Interviewer: What is the target?

Designer: A cupin type-2 domain-containing protein from Bacteroidota, possibly just one domain of it. The site spans several loops and neighbouring strands.

Interviewer: The target sequence is: MENKPLDNVFDAPGWDKIKEYYETLIEKPGFRIEKIMSSGHTSPAEGWYDQNENETVILLKGHAVIEFEKDRRVEMKTGDVLTIYAHELHKVVFTSVDPECVWVAVFWN

The starting nanobody is: QVQLVESGGGSVQAGGSLRLSCAASGYTISTYLVAWFRQAPGKGDERVAVITPRGVDTNYADSVKGRFTISQDNAKNTVYLQMNSLKPEDTALYYCASYIELKRGEGEVNWGQGTQVTVSS

The two are predicted to dock like this:
């Protein structure tokens, strides 16, 4: 008997919700897919994310605000997709608590 | 030296009220995400309330909505949990934690030691 295991992006058993939840769904040379869950978590007030990969992020639940340089803010609602290119400075300034945010991020080159 | 210390626990009759305090020293708690958790005997931990940095947003577990209120007093570097209409099921060790992200996926957590709340029928 061979069962194909299923995961659900909305499940996070054992998540204590003090830190963001991170799970790598697949990782290969040149790309990876991560599931992320946030509930009020934000980036540090100082500093920016600056990453070598392009990132396409899909917000599956909740709402959030991402800030880019020069006070440019992007509000994301459930279903929104945003691509952040390599070295594009950004940070997360808001994530909803109820409902929590569920993200799928694809990092690619 | 960073510390997070709870106080205000005790025994109360069902229907009563208590206010818990979570006092921070060595850092500015208002820039952190702060949550109250409880652990009842034989059960797992439950996040009952959360307040986001600078008090922008608050949220509660369904089991306590309408009865518990989280708040902060920045002058006292303290986060409170006001617990009203207490039930025997609220009996637990209550503790607070603070969290701040240092880099993507990693952060600093400070935990308190806990304060016991006992609710009698």

How should we read the results?

Designer: Structures and binding effects alike are predictions from scoring modelled interfaces, not measurements. Numbering is sequential along each chain, not by an antibody scheme. Each design is compared with the parent sequence, the best so far.

Interviewer: What does Tyr99Arg/Arg104Val do in CDR3?

Designer: It is predicted to bind far worse. Tyr99 lies against target Ile18, Lys19 and His41. Arg104 rests on target Tyr22, Tyr49 and Phe107 and forms a salt bridge with Glu34. The variant has no reliable pose, and neither change can be blamed alone.

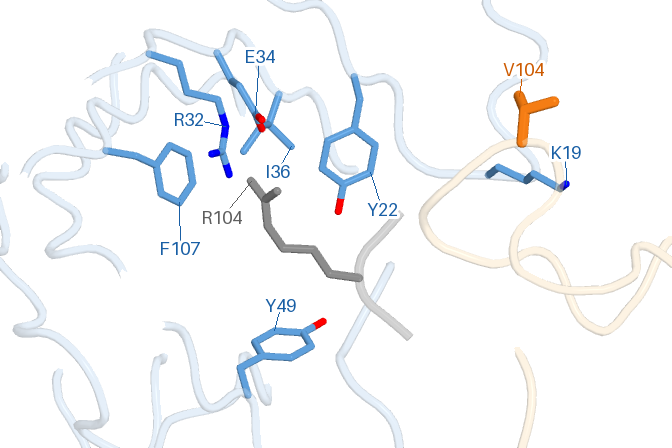
Arg104Val overlaid on the parent's pose near target Tyr22, Glu34 and Phe107, with the old side chain gray, the new orange and target residues blue. Each close-up shows one of several predicted models, with close polar atoms joined by dashes; only those that persist from model to model count as bonds in the text.

Interviewer: And Tyr99Glu/Arg104His?

Designer: The modelled interface deteriorates sharply, again without a dependable pose. Glutamate lacks tyrosine's ring, and histidine lacks arginine's reach and steady charge, so either could be responsible.

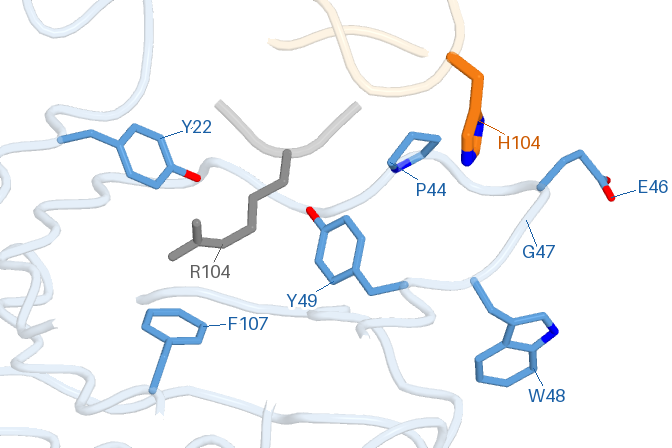
Arg104His overlaid on the parent's pose near target Tyr22, Tyr49 and Phe107.

Interviewer: What about Val56Ile in CDR2?

Designer: Predicted binding is essentially unchanged. Neither side chain keeps in contact with the target, and the parent sequence stays.

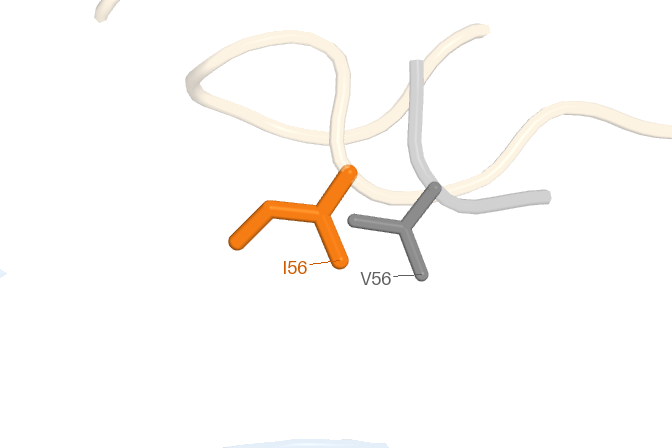
Val56Ile, with no target residue near enough to draw.

Interviewer: And the pair Val56Ile/Asp57Gln?

Designer: It is predicted to strengthen binding and becomes the parent sequence. Asp57 only grazes target Phe94. Gln57 lies against target Phe94, Ser96 and Val97 and hydrogen-bonds to the backbone of Thr95 and Val97, while Ile56 now meets Phe94. Since Val56Ile alone is neutral, the longer, uncharged glutamine probably drives the gain, perhaps with isoleucine's help.

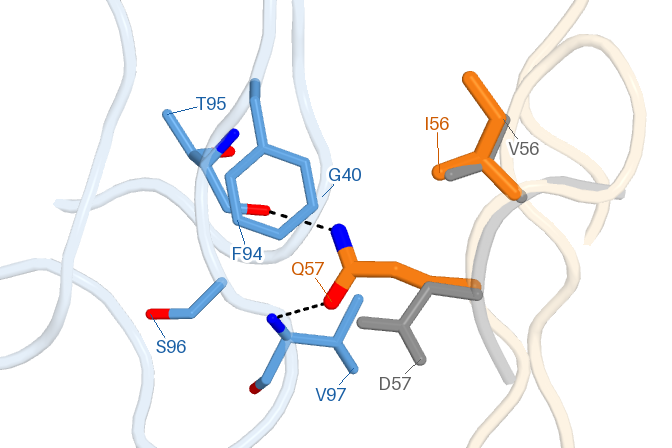
Val56Ile/Asp57Gln beside target Phe94, Thr95, Ser96 and Val97.

Interviewer: How does Tyr99Gln fare?

Designer: It is expected to reduce affinity. Glutamine keeps target His41 but loses Ile18 and Lys19, despite a new backbone hydrogen bond from binder Gly107 to Lys19. The broad ring seems better suited to covering the nonpolar parts of these side chains.

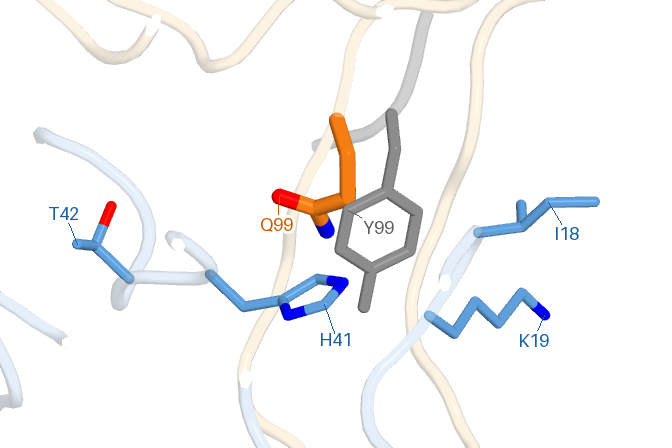
Tyr99Gln near target Ile18, Lys19 and His41.

Interviewer: What of Ala35Tyr/Gly105Leu?

Designer: It is far inferior by the score, with no trustworthy pose. Ala35 in CDR1 just brushes target Ile18, and the backbone of Gly105 in CDR3 hydrogen-bonds to target Tyr22. Added bulk might crowd either spot, or losing glycine might distort the loop.

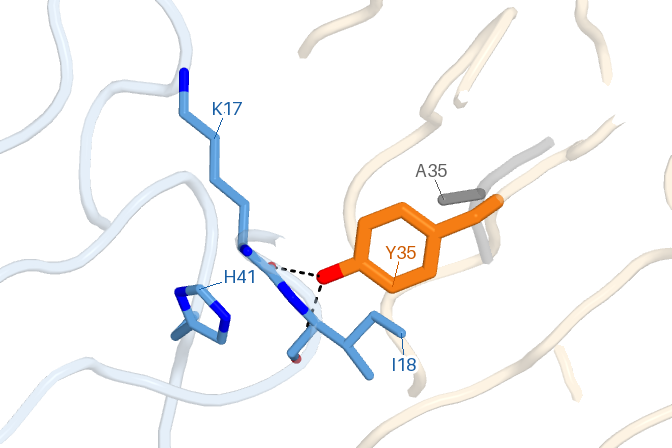
Ala35Tyr near target Lys17, Ile18 and His41.

Interviewer: And Gly107Ile, also in CDR3?

Designer: The score is about level, so it is not kept. Glycine skims target Lys19, while isoleucine finds no lasting partner. Binder Glu101 gains packing on target Tyr49, but Arg104 loses target Phe107 and Gly105 its bond to Tyr22. These shifts may offset each other.

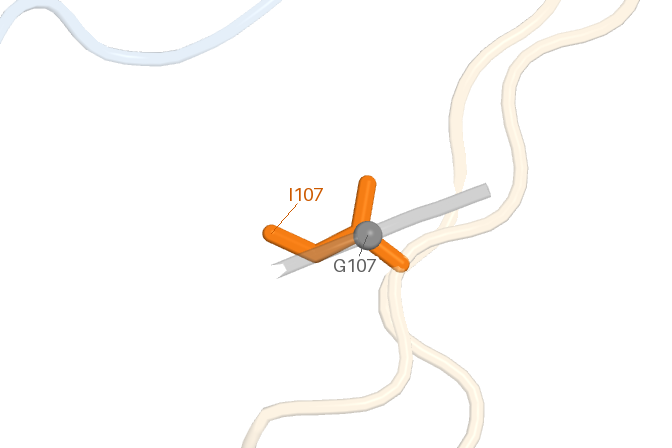
Gly107Ile, with no target residue within drawing range.

Interviewer: What happens with Leu102Lys?

Designer: Predicted affinity stays about the same. Both residues at this CDR3 position only skim target Pro44. A salt bridge from binder Lys65 to target Asp98 disappears without evident cost. Leucine stays.

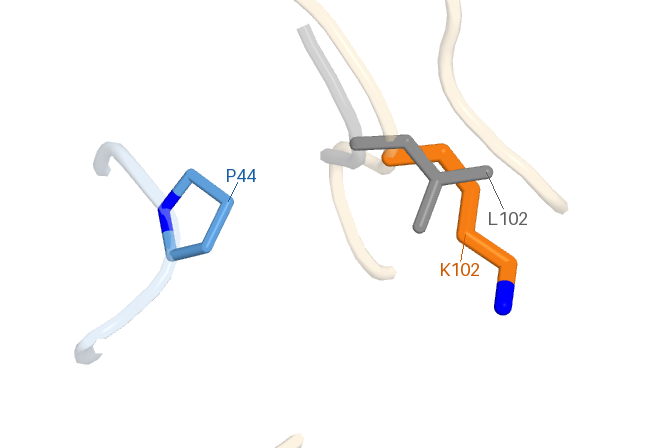
Leu102Lys beside target Pro44.

Interviewer: And Gln57Ala?

Designer: It is predicted to weaken binding. Alanine retains only a faint touch on target Val97, losing the packing and backbone hydrogen bonds. This supports a direct role for the glutamine side chain.

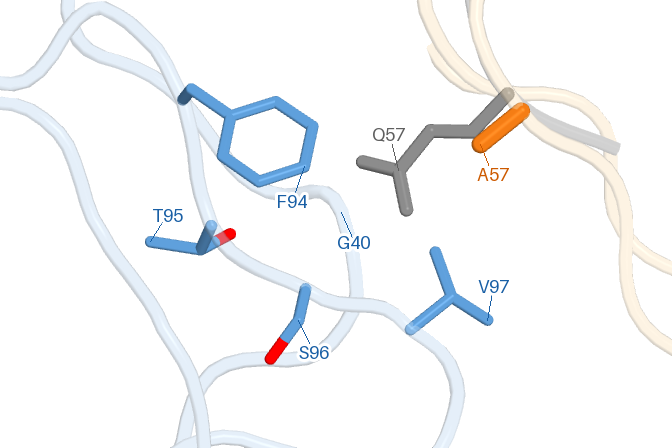
Gln57Ala near target Phe94, Thr95, Ser96 and Val97.

Interviewer: What does Glu101Pro do in CDR3?

Designer: The modelled interface improves, and this becomes the parent sequence. Glutamate hydrogen-bonds to target Tyr49 but sits near the similarly charged Glu20. Proline nestles against target Ser43 and Pro44, and the backbone of binder Gly107 gains a hydrogen bond to Lys19. Relieved repulsion and closer packing plausibly outweigh the lost bond, and proline may also steady the loop.

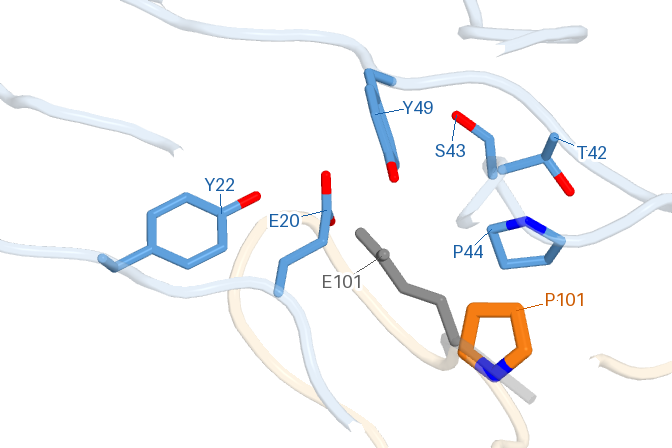
Glu101Pro among target Glu20, Ser43, Pro44 and Tyr49.

Interviewer: How about Asn59Glu/Pro101Ala?

Designer: It is expected to reduce affinity greatly. In CDR2, Glu59 keeps asparagine's packing on target Val97 and Asp98 but puts a negative charge beside that aspartate. Ala101 makes only glancing contacts in place of proline's packing, and binder Gly107 loses its hydrogen bond. Both changes could contribute.

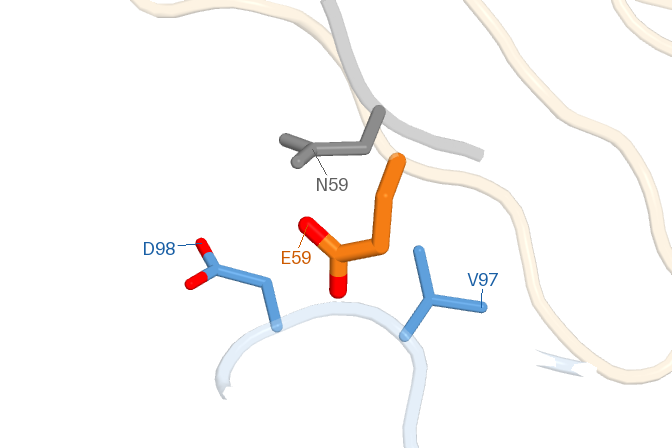
Asn59Glu beside target Val97 and Asp98.

Interviewer: And Leu102Lys on the present parent sequence?

Designer: Here it is superior by the score and is carried forward. Lysine merely brushes target Pro44 and Tyr49, while binder Arg104 loses its packing on Tyr49, so the contacts do not explain the gain. The same change is neutral beside Glu101, suggesting that its effect depends on its neighbour.

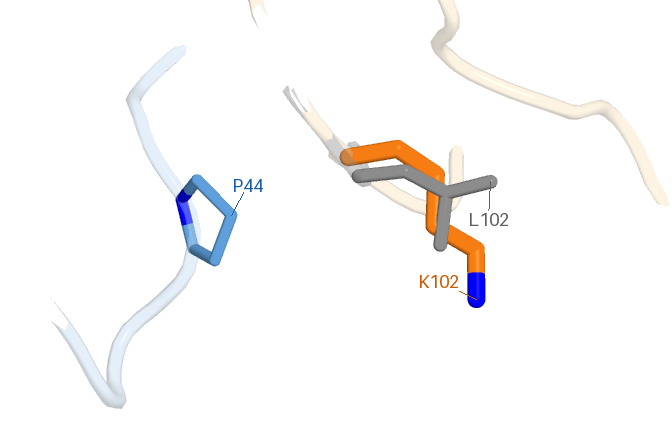
Leu102Lys next to target Pro44.

Interviewer: What about Val50Tyr in CDR2?

Designer: It is predicted to bind worse. Valine hardly reaches target Val97, whereas tyrosine packs against Val97 and Ser39 and hydrogen-bonds to the serine. However, binder framework residue Arg47 loses its hydrogen bond to the target Lys17 backbone, and Asn59 loses target Asp98. The ring seems to displace useful neighbours.

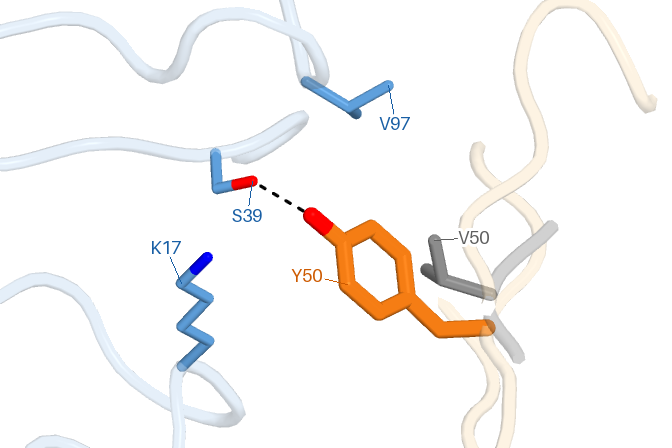
Val50Tyr near target Lys17, Ser39 and Val97.

Interviewer: And Leu33Ile in CDR1?

Designer: The modelled interface deteriorates. Leucine rests on target Gly40, and isoleucine touches both Gly40 and His41, so the contacts offer no explanation. Branching nearer the backbone may fit less well.

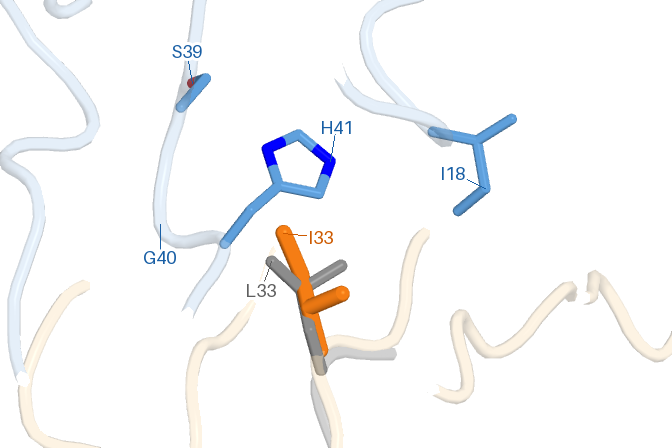
Leu33Ile near target Gly40 and His41.

Interviewer: What does Leu33Trp/Thr52Leu give?

Designer: It is predicted to weaken binding greatly. Tryptophan extends beyond target Gly40 to Lys17, Ile18 and His41 and hydrogen-bonds to the Ser39 backbone. Leu52 in CDR2 presses on target Gly40 and Val97, which threonine only grazes. Yet binder Gln57 loses Phe94 and its backbone hydrogen bonds. The combined bulk may push CDR2 out of position.

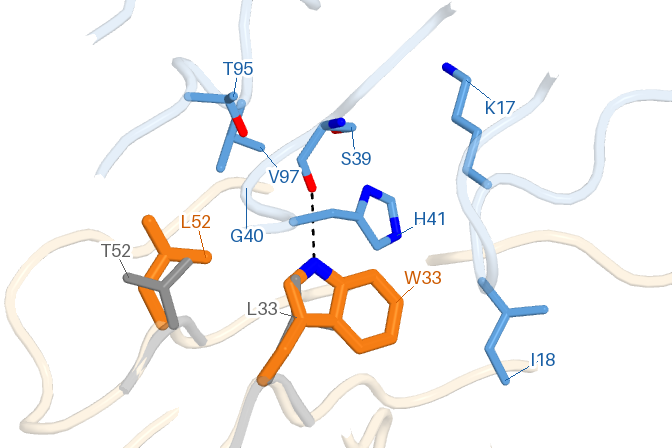
Leu33Trp/Thr52Leu near target Ile18, Ser39, Gly40, His41 and Val97.

Interviewer: And Arg104Trp?

Designer: It is inferior by the score. Arginine, though near target Arg32, lies against Tyr22 and Phe107 and forms salt bridges with Glu34 and Glu55. Tryptophan only brushes target Tyr49. This aromatic, acidic patch appears to suit a long, positively charged side chain.

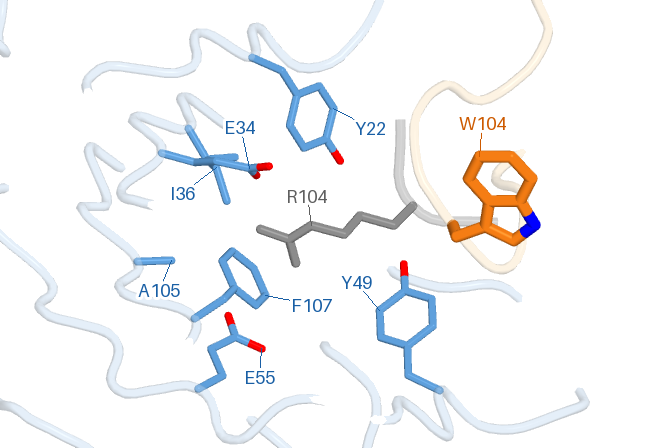
Arg104Trp among target Tyr22, Glu34, Tyr49, Glu55 and Phe107.

Interviewer: How does Gln57Gly fare?

Designer: It is predicted to bind much worse. Glycine holds none of glutamine's contacts, and binder Tyr99 also loses target Ile18. As with alanine, the missing amide probably matters, and extra flexibility may add to the cost.

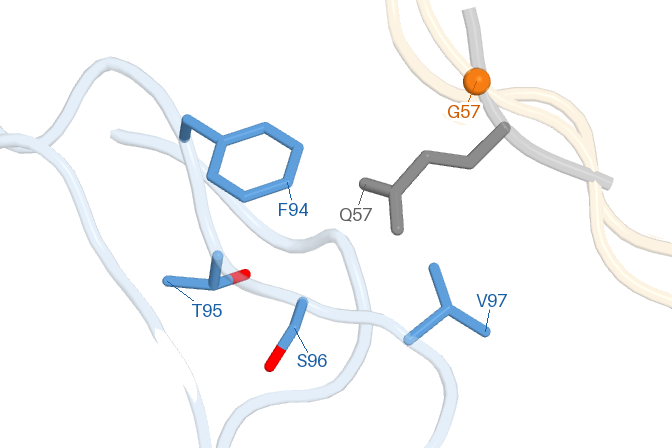
Gln57Gly near target Phe94, Thr95, Ser96 and Val97.

Interviewer: And Val50Phe?

Designer: It is expected to reduce affinity sharply. The ring packs against target Val97, but binder Arg47 trades its backbone partner Lys17 for Asp16, Asn59 loses target Asp98, and framework Trp111 loses target Ile18. Bulk again seems disruptive, this time without tyrosine's hydrogen bond to compensate.

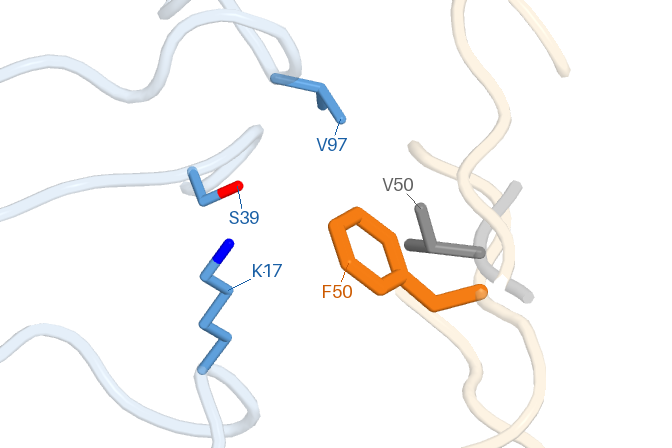
Val50Phe near target Lys17, Ser39 and Val97.

Interviewer: Which design is best overall?

Designer: The one carrying Val56Ile/Asp57Gln/Glu101Pro/Leu102Lys. It is predicted to bind far better than the start, with a confidently modelled interface.

Its sequence is: QVQLVESGGGSVQAGGSLRLSCAASGYTISTYLVAWFRQAPGKGDERVAVITPRGIQTNYADSVKGRFTISQDNAKNTVYLQMNSLKPEDTALYYCASYIPKKRGEGEVNWGQGTQVTVSS

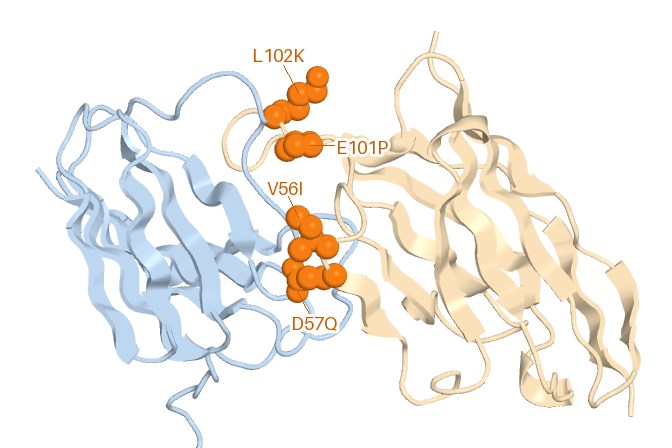
The final complex, with the target pale blue, the binder pale orange and the side chains that differ from the start as orange spheres.

Interviewer: What does this target want from a binder?

Designer: The predictions favor glutamine at binder position 57, reaching the backbone of target Thr95 and Val97, and arginine at 104, pairing with target Glu34 and Glu55 beside aromatic rings. They favor tyrosine at 99 over target Ile18, Lys19 and His41, and proline at 101 against target Ser43 and Pro44, with lysine following at 102. Binder Phe37, Ala97, Val109 and Trp111 also surround target Ile18 with nonpolar surface, and Arg47 hydrogen-bonds to target Lys17 and Ser39, though none is tested by a change.

They favor keeping leucine at 33 and valine at 50, and avoiding a shortened side chain at 57, negative charge near target Glu20 and possibly Asp98, and bulk that gains local contacts at the expense of established ones.